Client: The target is a bacterial calcium/calmodulin-dependent protein kinase II association-domain protein, with this sequence: MIPLPASEKEVLPVSSKSNTGDVDKEQDILELLRRQLQSVWDSDIATYRKTVAPDCSFFEWYIYPFRIDGLDFHMRELGVHREVLGGSPDPLEEPERVFEHEILQPRVQVYDKTAIVTYTFMVRAVLPDKVIHKSHNETRVFHNFGSDEEPDWKLVHCHKSPMATKDSLEVLRS

The starting minibinder is: MLELFERQLDKVIEKYPEQFEEVTEDNLEDIVKKVAKSTDDKFEARAFLQAIYHYHPDKDARFEAFFMLEDFDDLWREFKR

In silico complex, binder last:
């Protein structure tokens, strides 16, 4: 056992280390993302509110054409979404509409207390007579409001962007 | 922000009350197209569709409106050609 010298503060070089600890953080953040996304389909309001900062900002083109500021606005829109889509599963009742999602090519980039998560989000709406497929790209930014030892990662920004369509390509050509 | 959004929806319902009332799942796109042709304000036409999504009593029309909102930029361009 070597005792530490108890005299002077030393400035250590800042090291950019990607190692096993970063892989564990990335997996924890991916699991958080999965729980957060699933909480919307499950109507698990408590989980959603715990995983989103109160001042979170959103770009969700189909809800509002400008930036959405604040969890309260977003929670109202989630309530409307549930009303319209009929999303609460009852294990004794066969749902008329079933929604499934996939997270494609997820990537987590951790920079100190900030994590940027990017992926393509795919939704399948299974109806009695058809299946509807929709996809878009998402960027989510999480911040750790806690410590490394007791992390408290919360969503602070979400940007959803539509994927290129035929009409979008035609605009570029004209 | 939320209050401004809700006022915009109320205003568009007041401007197009008969169109709002007559919406069904089957005629929604035709009615939205007519509203879009009657205005140069893209946000007004979007607000009409959002009002259907948020407030209309016909759940099937509201469901269809949700998917139209996801594609609204493309629909607007198509309606205004």
């Amino acid at each position: 056992m070597i005792p530490l010298p108890a005299s002077e503060k030393e400035v250590l070089p800042v090291s950019s280390k990607s190692n096993t600890g970063d892989v564990d953080k990335e997996q924890d953040i991916l699991e958080l993302l999965r729980r957060q996304l699933q909480s919307v389909w499950d109507s698990d309001i408590a989980t959603y509110r715990k995983t989103v900062a109160p001042d979170c900002s959103f770009f969700e083109w189909y809800i509002y054409p400008f930036r959405i500021d604040g969890l309260d606005f977003h929670m109202r829109e989630l309530g409307v979404h549930r009303e319209v889509l009929g999303g609460s599963p009852d294990p004794l009742e066969e749902p008329e509409r079933v929604f499934e999602h996939e997270i494609l090519q997820p990537r987590v980039q951790v920079y100190d207390k900030t994590a940027i998560v990017t992926y393509t989000f795919m939704v399948r709406a299974v109806l009695p007579d058809k299946v509807i497929h929709k996809s878009h790209n998402e960027t989510r930014v999480f911040h750790n409001f806690g410590s490394d030892e007791e992390p408290d990662w919360k969503l602070v920004h979400c940007h959803k962007s539509p994927m290129a369509t035929k009409d979008s390509l035609e605009v570029l050509r004209s | 922000m939320l209050e401004l959004f809700e006022r915009q929806l109320d205003k568009v319902i007041e401007k197009y009350p008969e169109q709002f009332e007559e919406v069904t799942e089957d005629n929604l796109e035709d009615i939205v197209k007519k509203v879009a042709k009657s205005t140069d304000d893209k946000f007004e036409a979007r607000a009409f569709l959002q009002a259907i999504y948020h407030y209309h009593p016909d759940k099937d029309a509201r469901f269809e409106a949700f998917f139209m909102l996801e594609d609204f930029d493309d629909l607007w361009r198509e309606f205004k050609r």

Consultant: All the structures and effects here are computed, from assessments of predicted binding interfaces, and none is measured.

Client: What does L69Y/R77K do to the binder?

Consultant: Both positions are in its fifth helix, where L69 rests against the target's Y62 and R77 makes no consistent contact. The mutant is predicted to bind much more weakly, and has no reliable docked position. Tyrosine may be too bulky beside the target's loop, but the two substitutions cannot be separated. The starting design stays.

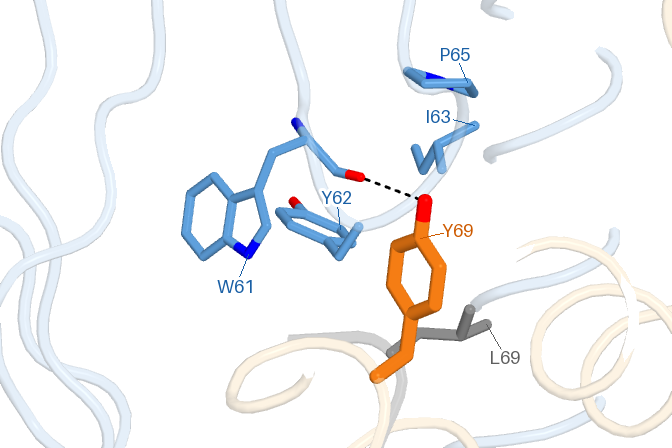
L69Y beside the target's W61, Y62, I63 and P65, with the old side chain gray, the new one orange and target residues blue. Each close-up shows one of several predicted models, with close polar atoms joined by dashes; the text goes by what most predictions agree on, which may be fewer bonds.

Client: How about R46M/D74N?

Consultant: R46, in the binder's fourth helix, hydrogen-bonds to the backbone of the target's W61, while D74 has no regular partner. Predicted binding is weaker, and the placement of the binder is uncertain. Methionine's side chain cannot donate that hydrogen bond, which may contribute, though D74N could matter too. Neither is kept.

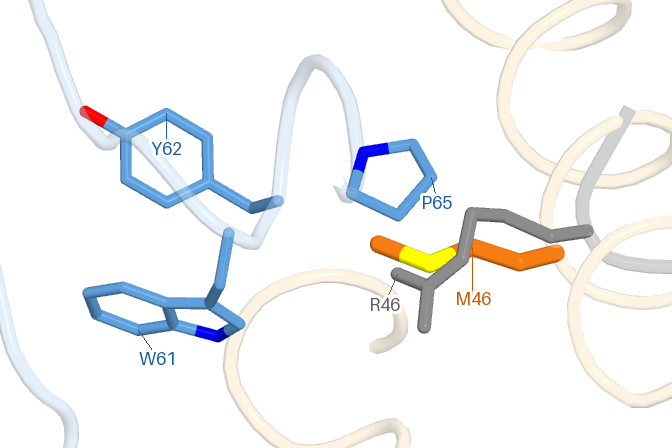
R46M with the target's W61, Y62 and P65.

Client: And M1Q/D74R?

Consultant: The binder's N-terminal M1 only grazes the target's R67, D69 and F73, and D74 has no lasting contact. This mutant is predicted to bind more tightly and becomes the best design so far. Q1 lies against the target's Y64 and F73 and hydrogen-bonds to the backbone of R67 and D69. R74 finds no partner, and the binder's D71 loses its salt bridge to K134. Glutamine's amide plausibly anchors the terminus, although the gain belongs to the pair.

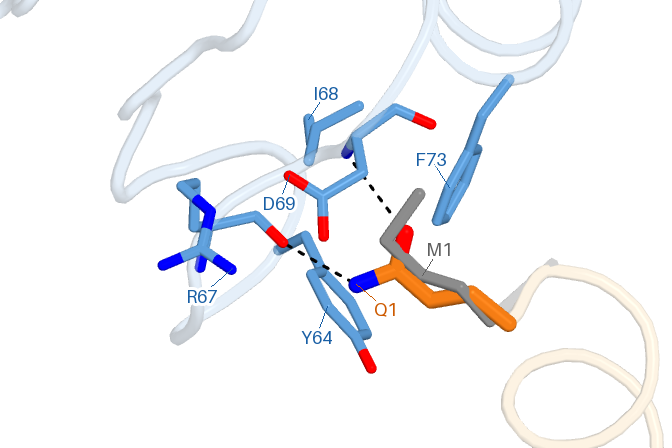
M1Q among the target's Y64, R67, I68, D69 and F73.

Client: With those two carried forward, what about F5R/L69E?

Consultant: F5, in the binder's first helix, sits on the target's Y64 and F73, and L69 meets Y62. The prediction is much weaker binding, with no trustworthy arrangement of the complex, so both are dropped. Each puts a charge where a hydrophobic side chain covered aromatic rings, probably at a cost in shedding water.

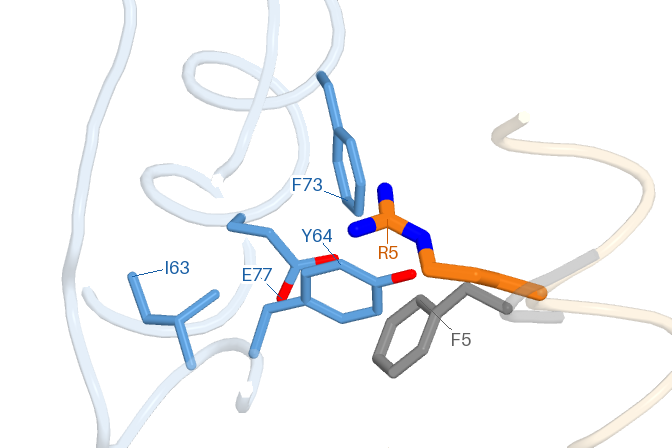
F5R laid onto the earlier design's pose, with the target's I63, Y64, F73 and E77.

Client: What happens with F5W/F67Q?

Consultant: Besides F5 on its aromatic patch, this involves the binder's F67, which leans on the target's strand residues I132 and K134. The mutant is predicted to bind about as tightly, and is not adopted. W5 still covers Y64 and F73, while Q67 hardly reaches its neighbors. The binder's Q50 and Y53 gain hydrogen bonds, and its F63 leaves the target's L127. Either both substitutions are tolerated or their effects cancel.

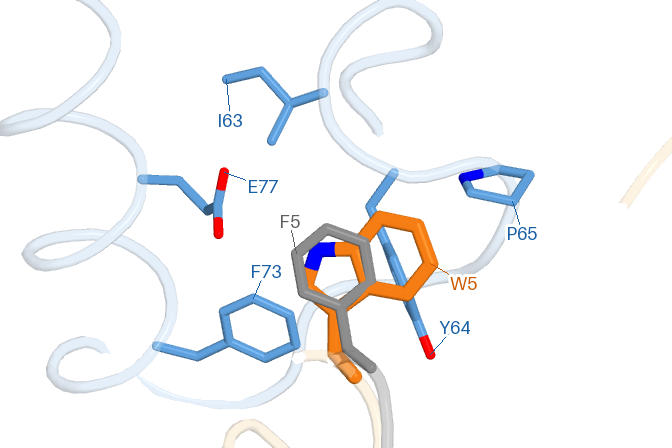
F5W with the target's I63, Y64, P65, F73 and E77.

Client: What does E70Q do alone?

Consultant: The binder's E70 lies against the target's Y62 and makes a backbone hydrogen bond with W61. Predicted binding is essentially unchanged, so E70 stays. Glutamine preserves both contacts and adds packing on W61, suggesting that the negative charge is dispensable.

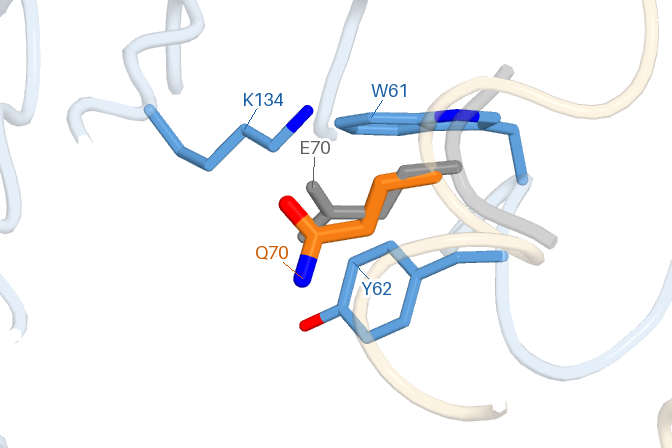
E70Q near the target's W61, Y62 and K134.

Client: And F66Y in the binder?

Consultant: That ring nestles among the target's Y62, H81 and L85. The mutant is predicted to bind about equally well, and is set aside. Tyrosine touches the same residues, and its hydroxyl apparently adds nothing useful.

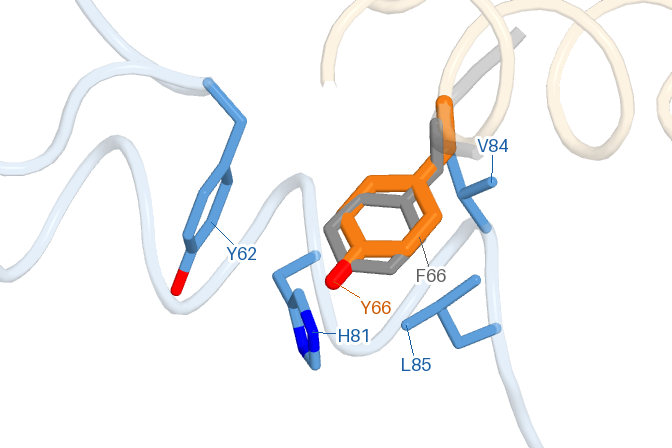
F66Y among the target's Y62, H81, V84 and L85.

Client: How does Q1N/Y53H fare?

Consultant: The binder's Q1 contacts the target's Y64 and F73 and the backbone of R67 and D69. Its Y53 covers V80 and V84 on a target helix. The pair is predicted to bind more weakly and is discarded. N1 keeps the hydrogen bonds and packs against D69 and F73, but misses Y64. H53 still meets both valines. Shorter reach at position 1 or a smaller, more polar ring at 53 could be responsible.

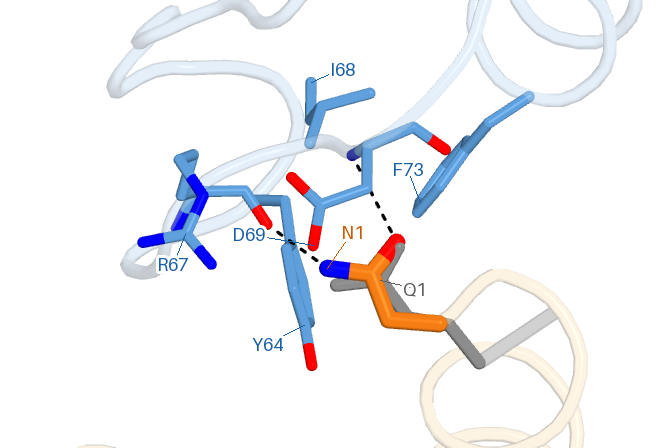
Q1N with the target's Y64, R67, I68, D69 and F73.

Client: What about F43V/D60K?

Consultant: The binder's F43 rests on the target's loop at P65 and F66, and its D60 forms a salt bridge with R97. Little changes in predicted binding, and the best design so far stands. Neither new residue holds a contact, and the binder's R46 loses its hydrogen bond to W61. These interactions may be individually modest, but the contacts do not explain why losing them all costs so little.

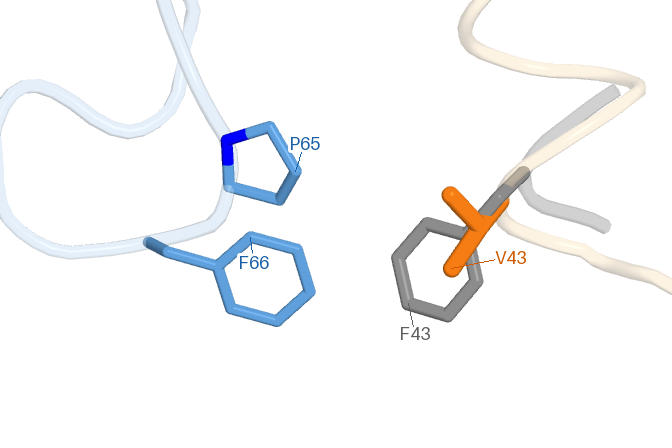
F43V beside the target's P65 and F66.

Client: What is the effect of R46K?

Consultant: In the best design so far, R46 bonds to the target's W61 backbone and lies along P65. With lysine, the binder is predicted to bind more weakly, so arginine stays. The hydrogen bond survives, but the P65 packing goes, as does the contact between the binder's F43 and the target's F66. The binder's D60 also sits near the like-charged E96. Arginine's broad, flat tip may fit this loop in a way that a positive charge alone cannot.

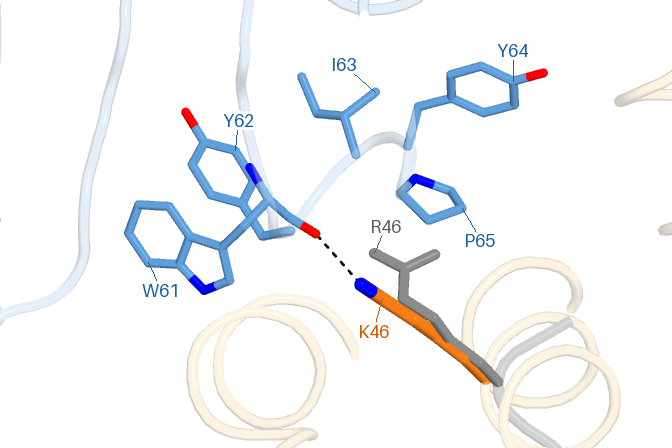
R46K along the target's W61, Y62, I63, Y64 and P65.

Client: And E6D?

Consultant: E6, in the binder's first helix, forms a salt bridge with the target's R76. The mutant is predicted to bind more tightly, making it the best design so far. Aspartate keeps the bridge, and the binder's Y53 gains a hydrogen bond to the backbone of the target's H81. The shorter acid may let the binder settle closer, or have less flexibility to lose on binding.

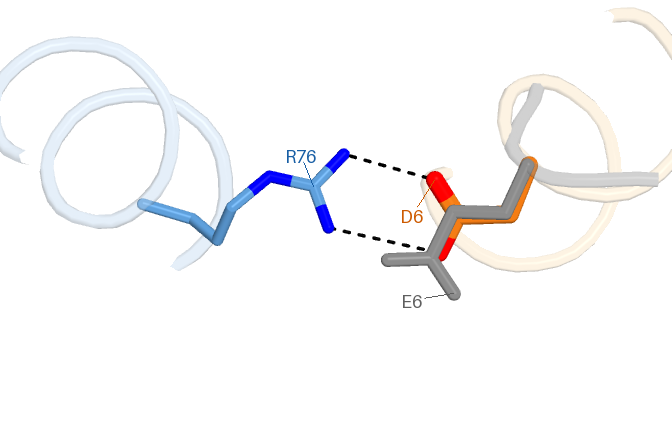
E6D with the target's R76.

Client: Starting from that, what does D6Q/H54K do?

Consultant: The binder's D6 pairs with R76, while its H54 hydrogen-bonds to the target's E77 and touches both E77 and V80. Much weaker binding is predicted, and neither substitution is kept. Q6 has no stable contact, and Y53 trades its bond to the H81 backbone for another bond with that residue. K54 forms a salt bridge with E77 and still meets V80. Losing the acid opposite R76 is a likely cost, though lysine may also fit poorly despite its new bridge.

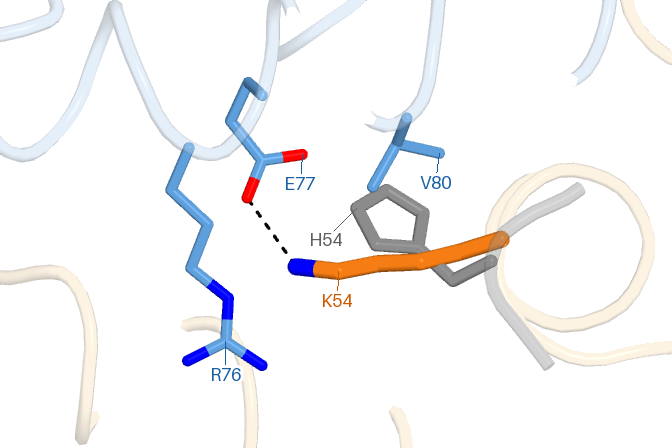
H54K with the target's R76, E77 and V80.

Client: How about F66N in the binder?

Consultant: This replaces the ring that contacts the target's Y62, H81 and L85. Predicted binding stays about level, and phenylalanine is retained. Asparagine gives up the packing but hydrogen-bonds to H81, against which the binder's Y53 now also packs. The binder's D60 loses its bridge to R97. The new contacts may offset the losses, so a ring seems optional here.

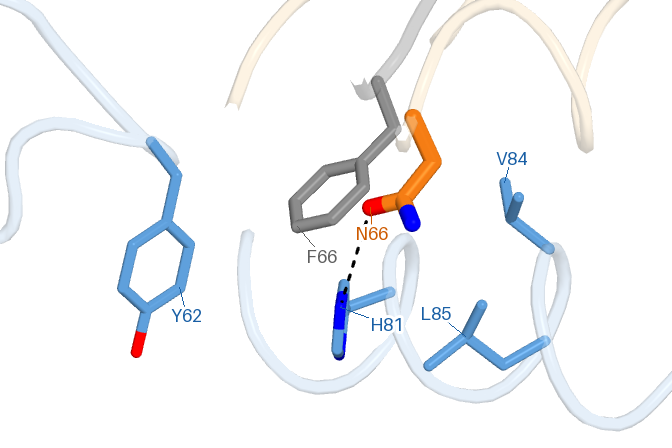
F66N with the target's Y62, H81, V84 and L85.

Client: What happens with Q1K/F43V?

Consultant: The binder's Q1 holds the target's Y64, F73 and loop backbone, and F43 lies on the target's P65 and F66. This mutant is predicted to bind more weakly and is dropped. K1 only brushes F73, V43 only brushes F66, and the binder's R46 again loses its bond to W61. Because F43V was tolerated alongside D60K, Q1K is the likelier cause, though it is not isolated.

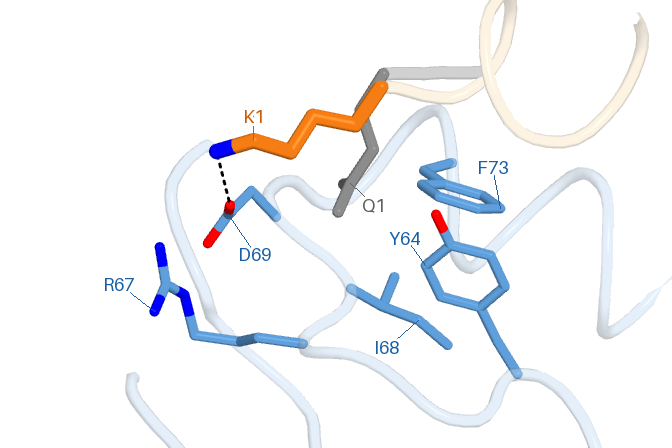
Q1K near the target's Y64, R67, I68, D69 and F73.

Client: And R62V?

Consultant: R62, in the binder's fifth helix, forms a salt bridge with the target's E83 and lies across V84. Valine is predicted to make binding much weaker, leaving no dependable model of the complex, so R62 stays. Arginine offers both a charge for the acid and a long nonpolar stem for V84. Valine lacks the charge and the reach, and is also less suited to a helix.

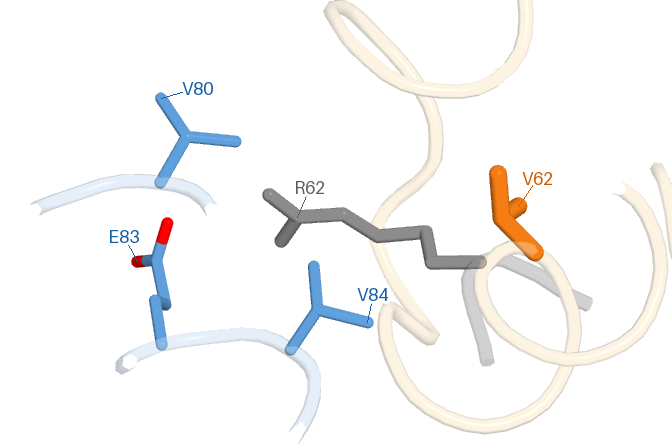
R62V laid onto the earlier design's pose, with the target's V80, E83 and V84.

Client: What does H54V do?

Consultant: It removes the binder histidine that bonds to the target's E77 and packs against E77 and V80. The mutant is predicted to bind more weakly and is not kept. Valine scarcely reaches R76, E77 or V80, and the binder's Y53 loses its bond to the H81 backbone. The site seems to favor histidine's combination of a hydrogen-bonding group and a flat packing surface.

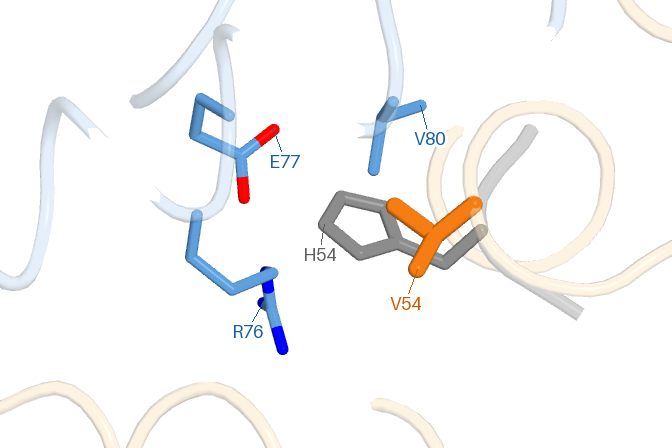
H54V beside the target's R76, E77 and V80.

Client: And F63V?

Consultant: F63, in the binder's fifth helix, contacts the target's L85, R97 and L127. Here the prediction is tighter binding, and this becomes the best design so far. V63 keeps L85 and picks up V84, giving up R97 and L127, while the binder's H54 stops packing on E77. A compact side chain may seat better against the end of the target's helix, though the contacts alone do not establish why.

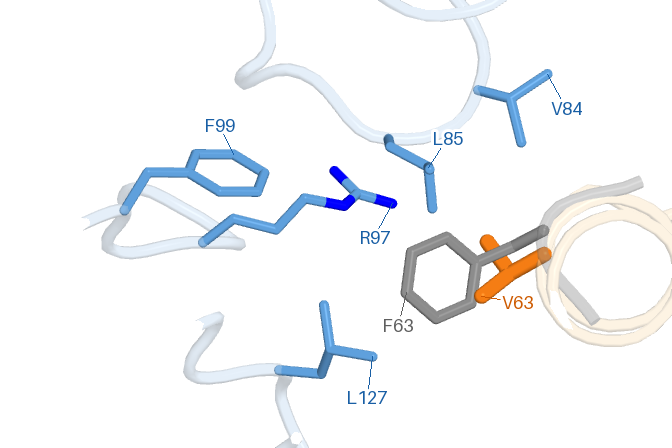
F63V with the target's V84, L85, R97, F99 and L127.

Client: What does F66Y do with V63 in place?

Consultant: The binder's F66 still sits among the target's Y62, H81 and L85. Predicted binding is about the same, so F66 remains. Tyrosine again makes the same contacts, with no apparent benefit from its hydroxyl.

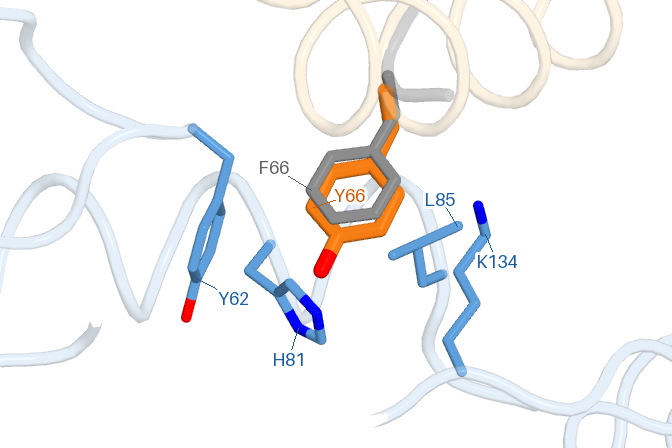
F66Y with the target's Y62, H81, L85 and K134.

Client: Which design is best overall?

Consultant: The one carrying M1Q/E6D/F63V/D74R. It is predicted to bind much more tightly than the starting design, with a confidently modelled interface. Its sequence is: QLELFDRQLDKVIEKYPEQFEEVTEDNLEDIVKKVAKSTDDKFEARAFLQAIYHYHPDKDARVEAFFMLEDFDRLWREFKR

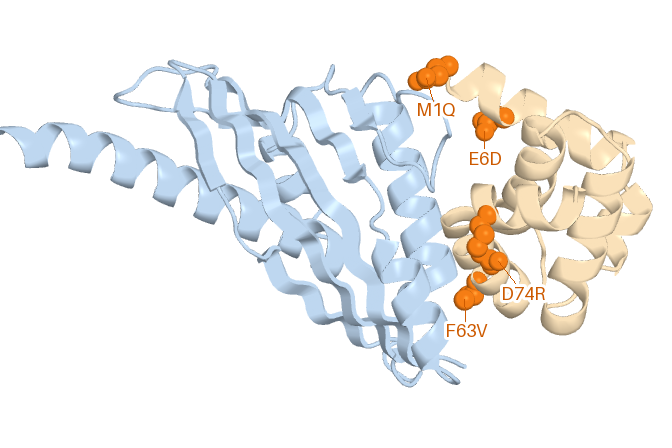
The whole final complex, with the target pale blue, the binder pale orange and the side chains that differ from the start shown as orange spheres.

Client: So what does this target want from a binder?

Consultant: Along the target's helix, the predictions favor matched polar partners: an acid at binder position 6 for R76, preferably aspartate, histidine at 54 for E77, and arginine at 62 for E83. Between them, the binder's Y53 covers V80 and V84, and a compact valine at 63 meets V84 and L85.

At the target's loop and nearby F73, they favor glutamine at binder position 1, an aromatic ring at 5, and arginine over lysine at 46. The evidence for 1, 5 and 53 comes only from paired substitutions. Binder positions 66 and 70 are more forgiving, as 43, 60 and 67 appear to be.

The predictions argue against valine at 54 or 62 and, less certainly, against removing the acid at 6, putting charges at 5 and 69, or enlarging L69. A new salt bridge or a bigger side chain does not by itself bring tighter predicted binding.